Tuning a nanobody against mgp4

The starting design was a 122-residue nanobody modelled with all three of its CDR loops against GTPase activating protein homolog 4 (mgp4) of Dictyostelium discoideum. Every structure here was predicted, and every effect on binding was computed from those models rather than measured.

Target sequence: IPIEEIMFKQKSKFPNLDIPYILVLLVNLIKKLDNGMGMKTEGIFRIPGHTSEVNALKKLINEQGEYQFPPDLYSIHPIASLLKLWLREMPQPLIPNYVYDKSLECQSIEEFIVFFKFLPASNQKIITYLAGFLNELVQPDNVVTSKMNLDNVAMVFAPSFLRCDSQDMILANVDREKTLVKLIIEGYLKLS

Starting nanobody: EVQLVESGGGLVQPGGSLRLSCAASGFTFSDYAMGWFRQAPGQEREFVAFITWSGGSTDYSDSAKGRFTISRDNAKNTVYLQMNSLKPEDTGVYFCAASRDYWTEGDFYDYWGQGTQVTVSS

Computed backbone of the complex, before any changes:
Amino acid sequence: IPIEEIMFKQKSKFPNLDIPYILVLLVNLIKKLDNGMGMKTEGIFRIPGHTSEVNALKKLINEQGEYQFPPDLYSIHPIASLLKLWLREMPQPLIPNYVYDKSLECQSIEEFIVFFKFLPASNQKIITYLAGFLNELVQPDNVVTSKMNLDNVAMVFAPSFLRCDSQDMILANVDREKTLVKLIIEGYLKLS
Amino acid sequence: EVQLVESGGGLVQPGGSLRLSCAASGFTFSDYAMGWFRQAPGQEREFVAFITWSGGSTDYSDSAKGRFTISRDNAKNTVYLQMNSLKPEDTGVYFCAASRDYWTEGDFYDYWGQGTQVTVSS
């Protein structure tokens, strides 16, 4: 469902939250699990969670409208997989298609900011929130254990940020999409 | 030009085995996760298995788990599906697909083969 509809439905329960609650829930679970060491999990966002566990989490969220996490699903990989899946399933990507080509031309975060400031407010806030989380994730003290550096994280998150609508351009744009996501993660403080 | 070409389908009796292959060209195979999907006549395409780009992780649909094994050979640009203990309900066209990440949703895969027919019948 569209971001605007999500924000409307959640307002009664979370009136002060300006991004979808599921993002905050999943990010906080990653940070808290394994005695606060979830971001150090080897292969986080790269190793898939078991499909059955990811589906169970997705079903719970879709059917109950409340974000409850069963105790027997306390594993990082299903949570990380669901975060990527949730972003991928949105009707529009975080970086809307109407700026896709222009965004890939960016050589710096400053060039990205030029049009970023005119995106819908929800997109701006979600991108900033995720970029901050991913920046923390790729800090050296996490990477030494997780083995997921900035390049790895940008590669696996590119499909969650951007969608190429042209079949002929998918291969040509792979490295450009990764480069843009790296710029966003490294420069996230300048987005706000 | 990206191409995915499946082979190894055919007619087999219940309880039999088949090994499907999918030869890839036109892209950097080792950068892509690969999946197998199947479609019976009049039904929607359904997920069978995926494998991560290095081959380090795999997962399966409930109907495939325990009977099918997905594997890949990045030196040969080929992904395989070993199908054992085949049942009539496994009948359908089997497609390989490629994406930059692993998914069970076929709509998220970028490239598709033409498919190979598998028929399980006595």
């Amino acid at each position: 469902i569209p971001i605007e509809e999500i924000m409307f439905k959640q307002k009664s329960k979370f009136p002060n939250l300006d991004i979808p609650y599921i993002l905050v829930l999943l990010v906080n679970l990653i940070k808290k699990l394994d005695n606060g060491m979830g971001m150090k999990t080897e292969g986080i966002f790269r190793i898939p969670g078991h499909t059955s566990e990811v589906n169970a989490l997705k079903k719970l969220i879709n059917e109950q409208g409340e974000y409850q996490f069963p105790p027997d699903l306390y594993s990082i990989h299903p949570i990380a997989s669901l975060l990527k899946l949730w972003l991928r399933e949105m009707p529009q990507p975080l970086i809307p298609n109407y700026v896709y080509d222009k965004s890939l031309e960016c050589q710096s975060i400053e060039e990205f900011i030029v049009f970023f400031k005119f995106l819908p407010a929800s997109n701006q806030k979600i991108i900033t929130y995720l970029a901050g989380f991913l920046n923390e994730l790729v800090q050296p003290d996490n990477v030494v254990t997780s083995k997921m550096n900035l390049d790895n994280v940008a590669m696996v998150f590119a499909p969650s940020f951007l969608r190429c609508d042209s079949q002929d351009m998918i291969l040509a744009n792979v490295d450009r999409e990764k480069t843009l996501v790296k710029l966003i993660i490294e420069g996230y403080l300048k987005l706000s | 030009e990206v191409q995915l070409v499946e082979s190894g389908g055919g007619l087999v009796q219940p309880g039999g085995s088949l090994r499907l292959s999918c030869a890839a060209s036109g892209f950097t195979f080792s950068d892509y996760a690969m999946g197998w999907f199947r479609q019976a006549p009049g039904q929607e395409r359904e997920f069978v298995a995926f494998i991560t780009w290095s081959g380090g992780s795999t997962d399966y649909s409930d109907s495939a788990k325990g009977r099918f094994t997905i594997s890949r050979d990045n030196a040969k640009n080929t992904v395989y599906l070993q199908m054992n203990s085949l049942k009539p309900e496994d009948t359908g066209v089997y497609f390989c697909a490629a994406s930059r990440d692993y998914w069970t949703e076929g709509d998220f895969y970028d490239y598709w083969g033409q498919g190979t027919q598998v028929t399980v019948s006595s």

Residues are numbered sequentially along each chain, not by an antibody scheme. CDR2 lay along a target loop containing R46 and P48. CDR3 reached both that loop and neighbouring helices, including the stretch from S81 to E89. CDR1 and the nanobody's N-terminus gathered around target L171. Each step changed the best design so far, called the parent, and was compared with it.

The first step, S57I in CDR2 with W103H in CDR3, gave a far poorer predicted binder. In the parent, S57 had rested on target P48, and W103 had spread across target K84, L85 and R88. The variant could not be placed reliably, so its contacts were unknown. Histidine offers less nonpolar surface than tryptophan and isoleucine needs more room than serine, so either change could have been responsible.

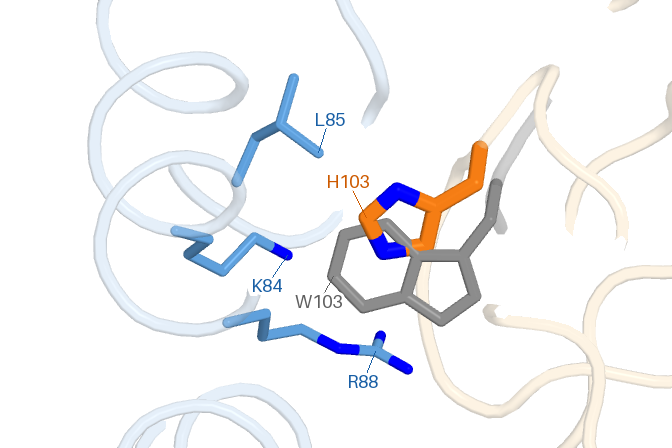
W103H beside target K84, L85 and R88, with the old side chain gray, the new one orange and target residues blue. Throughout, dashed lines are the polar contacts of just the one model drawn; the text follows the consensus of the predictions, so the two can differ.

The second step, S54D and G55S in CDR2, left predicted affinity about the same. Neither original residue had a consistent partner on the target. D54 now formed a salt bridge with target R46, while S55 remained free. An added charge pair need not pay, perhaps because both charges must give up some water to meet. The parent was retained.

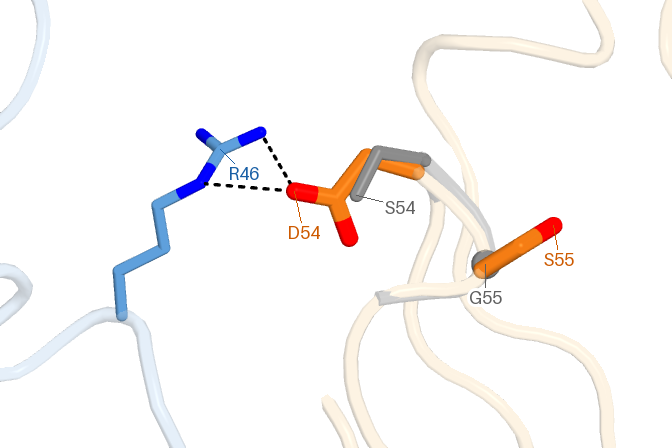
S54D and G55S, shown with target R46.

Step three made W103Y and D107E in CDR3, and predicted binding was essentially unchanged. Tyrosine gave up tryptophan's contacts with target K84 and L85 but stayed against R88 and hydrogen-bonded to it. Position 107 engaged nothing steadily in either form. A smaller aromatic thus seemed acceptable at 103, though this variant was not adopted.

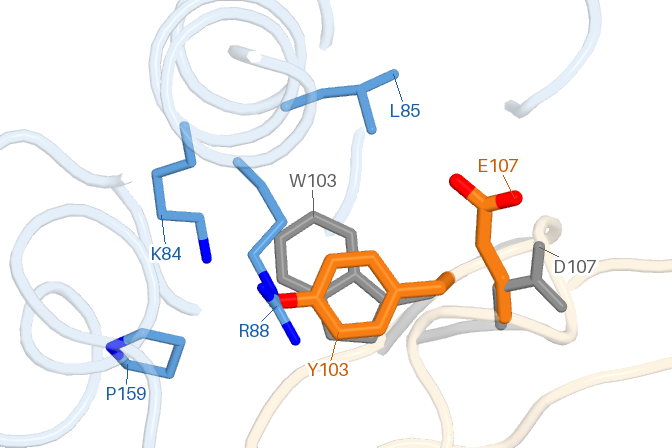
W103Y and D107E, with target K84, L85, R88 and P159.

In step four, D59N in CDR2 and Y102V in CDR3 were predicted to destabilize the complex severely. D59 had hydrogen-bonded to target T51, including its backbone. Y102 had lain against target P48 while hydrogen-bonding to S81 and K84. No dependable arrangement emerged for the variant. Valine probably could not span loop and helix as tyrosine did, but the loss of aspartate may also have mattered.

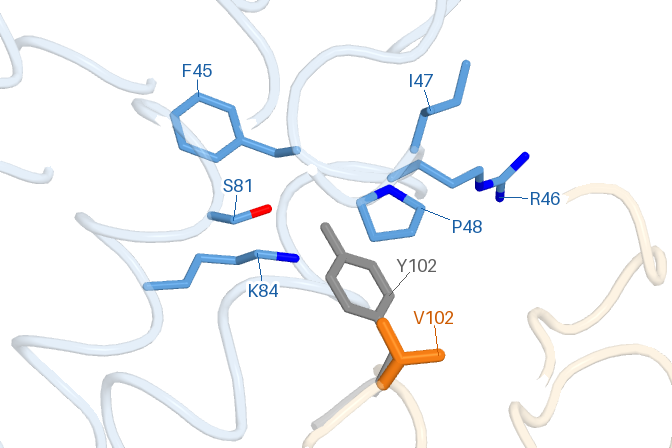
Y102V among target F45 to P48, S81 and K84.

Step five paired T28R in CDR1 with W103Y and produced a better predicted binder. Y103 kept only target R88 from among tryptophan's partners, and neither threonine nor arginine at 28 held a steady contact, so the contacts did not explain the gain. The neutral third step, which also contained W103Y, hinted at a role for R28 without isolating it. Both changes entered the parent.

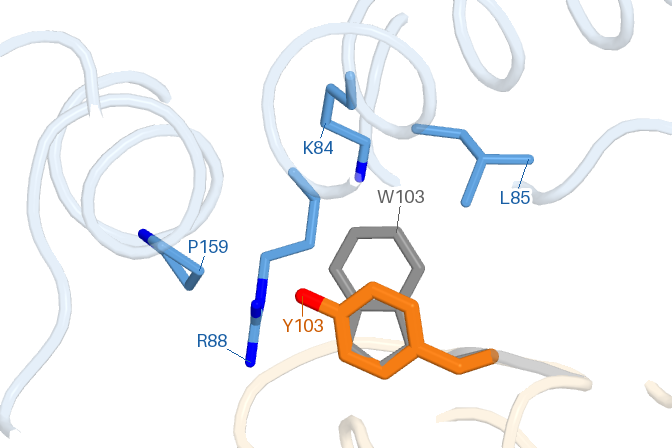
W103Y, with target K84, L85, R88 and P159.

With R28T and the CDR3 change F108Y in step six, predicted affinity was lower. Y108 lay against target R88 and E89 as phenylalanine had, and added a hydrogen bond to E89. Position 28 again showed no lasting contact. The loss fitted a benefit from R28, although a cost from the new hydroxyl could not be excluded. Both changes were dropped.

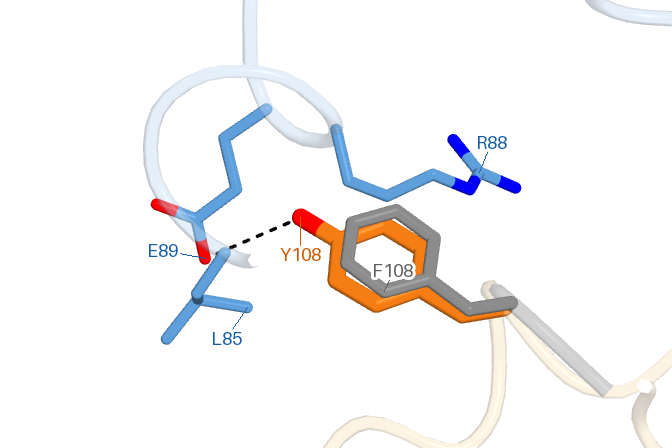
F108Y beside target L85, R88 and E89.

Step seven combined D59Y in CDR2 with D101Q and F108Q in CDR3, and was predicted to weaken binding greatly. D59 had touched target H50 and hydrogen-bonded to T51, D101 had formed a salt bridge with target K84, and F108 had covered target R88 and E89. The new model was too uncertain to read contacts from. Two acids and an aromatic ring had left their sites together, so the blame could not be divided.

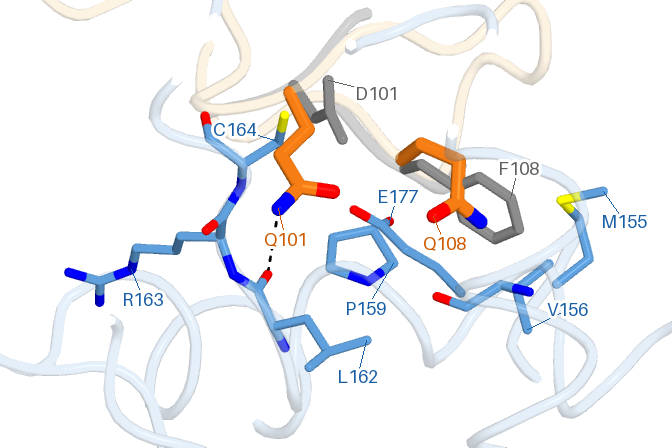
F108Q and D101Q, with the old binder overlaid on the new pose and target residues including V156, P159 and E177.

Step eight, S54D and S57D in CDR2 with E105Q in CDR3, was predicted to strengthen binding slightly. Both aspartates formed salt bridges with target R46, and D57 touched target I47 as well as P48, serine's former partner. Q105 grazed target L85 and E89, where glutamate had made no steady contact. Since S54D had brought no gain in step two, D57 or the removal of a negative charge near E89 may have helped. All three changes were carried forward.

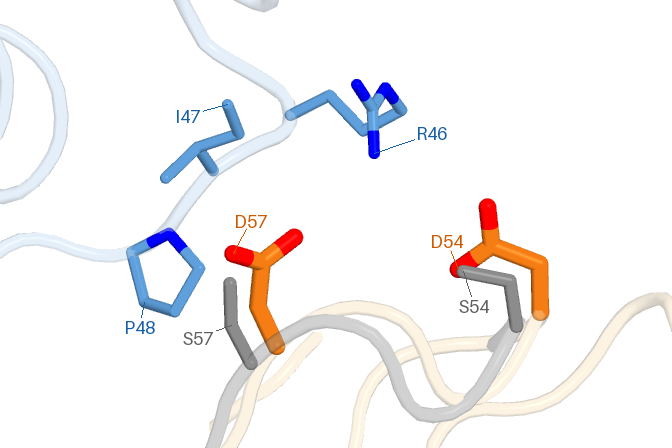
S57D and S54D beside target R46, I47 and P48.

Step nine, D54Y alone, made little difference to predicted affinity. Tyrosine replaced the salt bridge to target R46 with packing and a backbone hydrogen bond. Elsewhere, binder W53 lost contact with R46, and binder Y102 traded its hydrogen bond to target K84 for packing. The exchanges apparently balanced, and the parent kept D54.

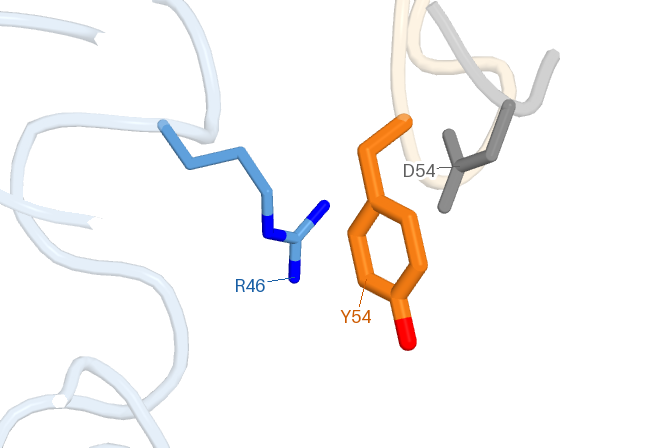
D54Y beside target R46.

In step ten, D57E in CDR2 with Q105E and D110E in CDR3 yielded a poorer predicted binder. E57 still touched target I47 and P48 but lost the salt bridge to R46. E105 lost glutamine's light contacts, while E110 preserved aspartate's backbone hydrogen bond to target Q167 and its contact with I170. The longer acid at 57 or the restored charge at 105 seemed the likelier cause, and the parent stood.

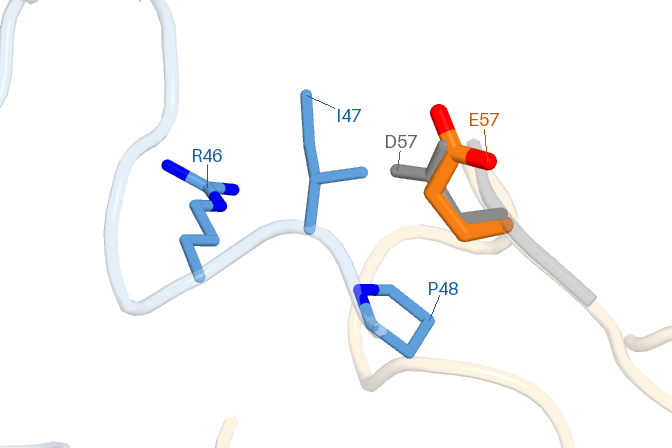
D57E, with target R46, I47 and P48.

Step eleven introduced S30D in CDR1 with F50Y and G55R in CDR2, and the complex was predicted to be about as stable as before. Position 30 stayed free, and Y50 sat on target P48 as phenylalanine had. Unlike glycine, R55 reached target R46, bringing two positive charges together, and binder D57 lost its salt bridge there. New CDR3 packing against target S81, L85 and P159 may have compensated. The variant was set aside.

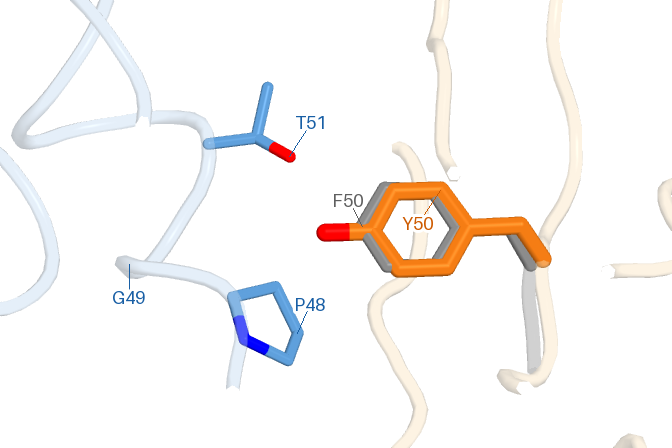
F50Y, with target P48, G49 and T51.

Step twelve, S30D and Y32W in CDR1, was predicted to stabilize the complex. D30, like serine, had no steady partner, while W32 took over tyrosine's place on target L171. The larger ring plausibly covered this nonpolar side chain better. S30D had already appeared in a neutral step, which pointed toward W32, but neither was tested alone. Both joined the parent.

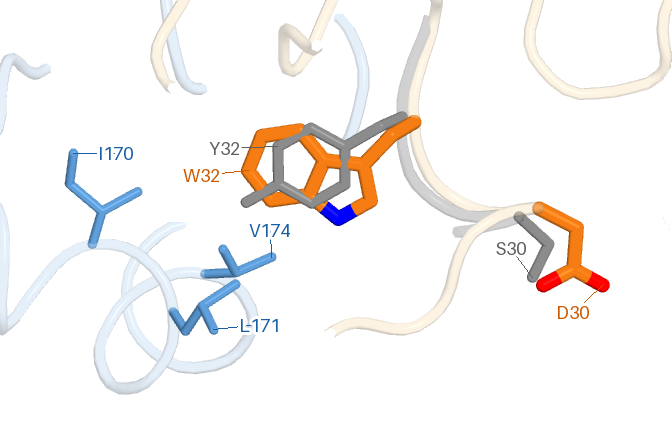
Y32W and S30D, with target I170, L171 and V174.

After D54N in step thirteen, predicted affinity was far lower. The similarly sized but neutral asparagine lost the salt bridge to target R46 and found no replacement. Binder W53 also let go of R46, binder V2 left target L171, and binder R28 lost a salt bridge to target D175 that was present in this parent. Charge alone was an insufficient explanation, because serine and tyrosine had been tolerated at 54 in earlier parents. The wider loosening may have mattered, and D54 was kept.

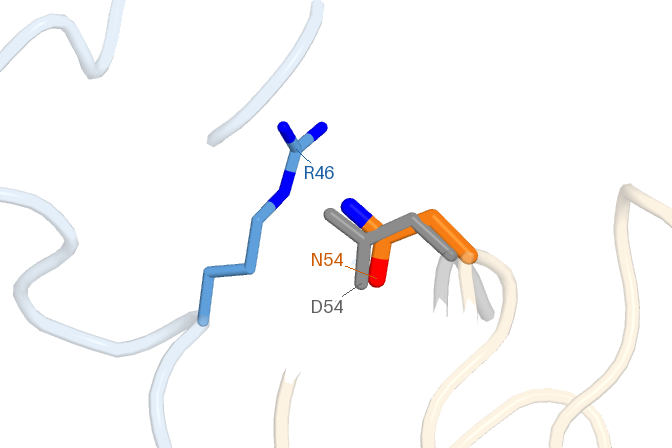
D54N, with target R46.

Step fourteen, R28K in CDR1 and Y102F in CDR3, gave a comparable predicted binder. Lysine did not maintain arginine's salt bridge to target D175. Phenylalanine lost tyrosine's hydrogen bonds to target S81 and K84 and its contact with R46, but stayed on I47 and P48. Binder W32 shifted from target L171 to V174. Taken with step four, this suggested that the ring at 102 mattered more than its hydroxyl. Neither change was adopted.

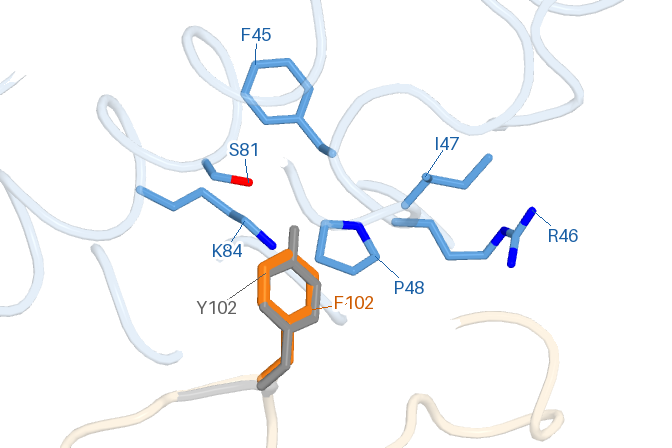
Y102F among target F45 to P48, S81 and K84.

The best design overall came from step twelve. It carried T28R, S30D, Y32W, S54D, S57D, W103Y and E105Q, and was a far better predicted binder than the start, with a confidently modelled interface.

Final nanobody: EVQLVESGGGLVQPGGSLRLSCAASGFRFDDWAMGWFRQAPGQEREFVAFITWDGGDTDYSDSAKGRFTISRDNAKNTVYLQMNSLKPEDTGVYFCAASRDYYTQGDFYDYWGQGTQVTVSS

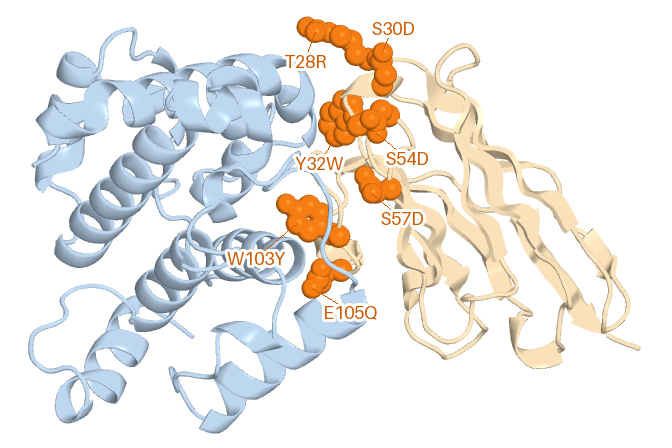
The final complex, with the target pale blue, the binder pale orange and side chains that differ from the start as orange spheres.

Along the target's R46 to T51 loop, the predictions favored aromatic packing flanked by short acids. Binder F50 and Y102 lay on target P48, binder W53 and D54 met R46, and binder D59 hydrogen-bonded to T51. Aspartate was also retained at binder position 57, although in the final model it only packed against target I47 and P48.

On the helices, the favored design set aromatics at binder positions 103 and 108 against target R88, and a neutral Q105 beside target E89. Binder V2, F27, W32 and Y111 surrounded target L171 with nonpolar surface. Binder R28, R100 and D101 supplied opposite charges to target D175, E177 and K84, respectively.

The predictions argued most directly against asparagine at binder position 54. They also disfavored combinations that removed the large aromatics at 102, 103 or 108, replaced the acids at 59 or 101, or put glutamate at 57, 105 and 110, though those changes were only judged in groups. An extra hydrogen bond or salt bridge was not by itself enough to raise predicted affinity.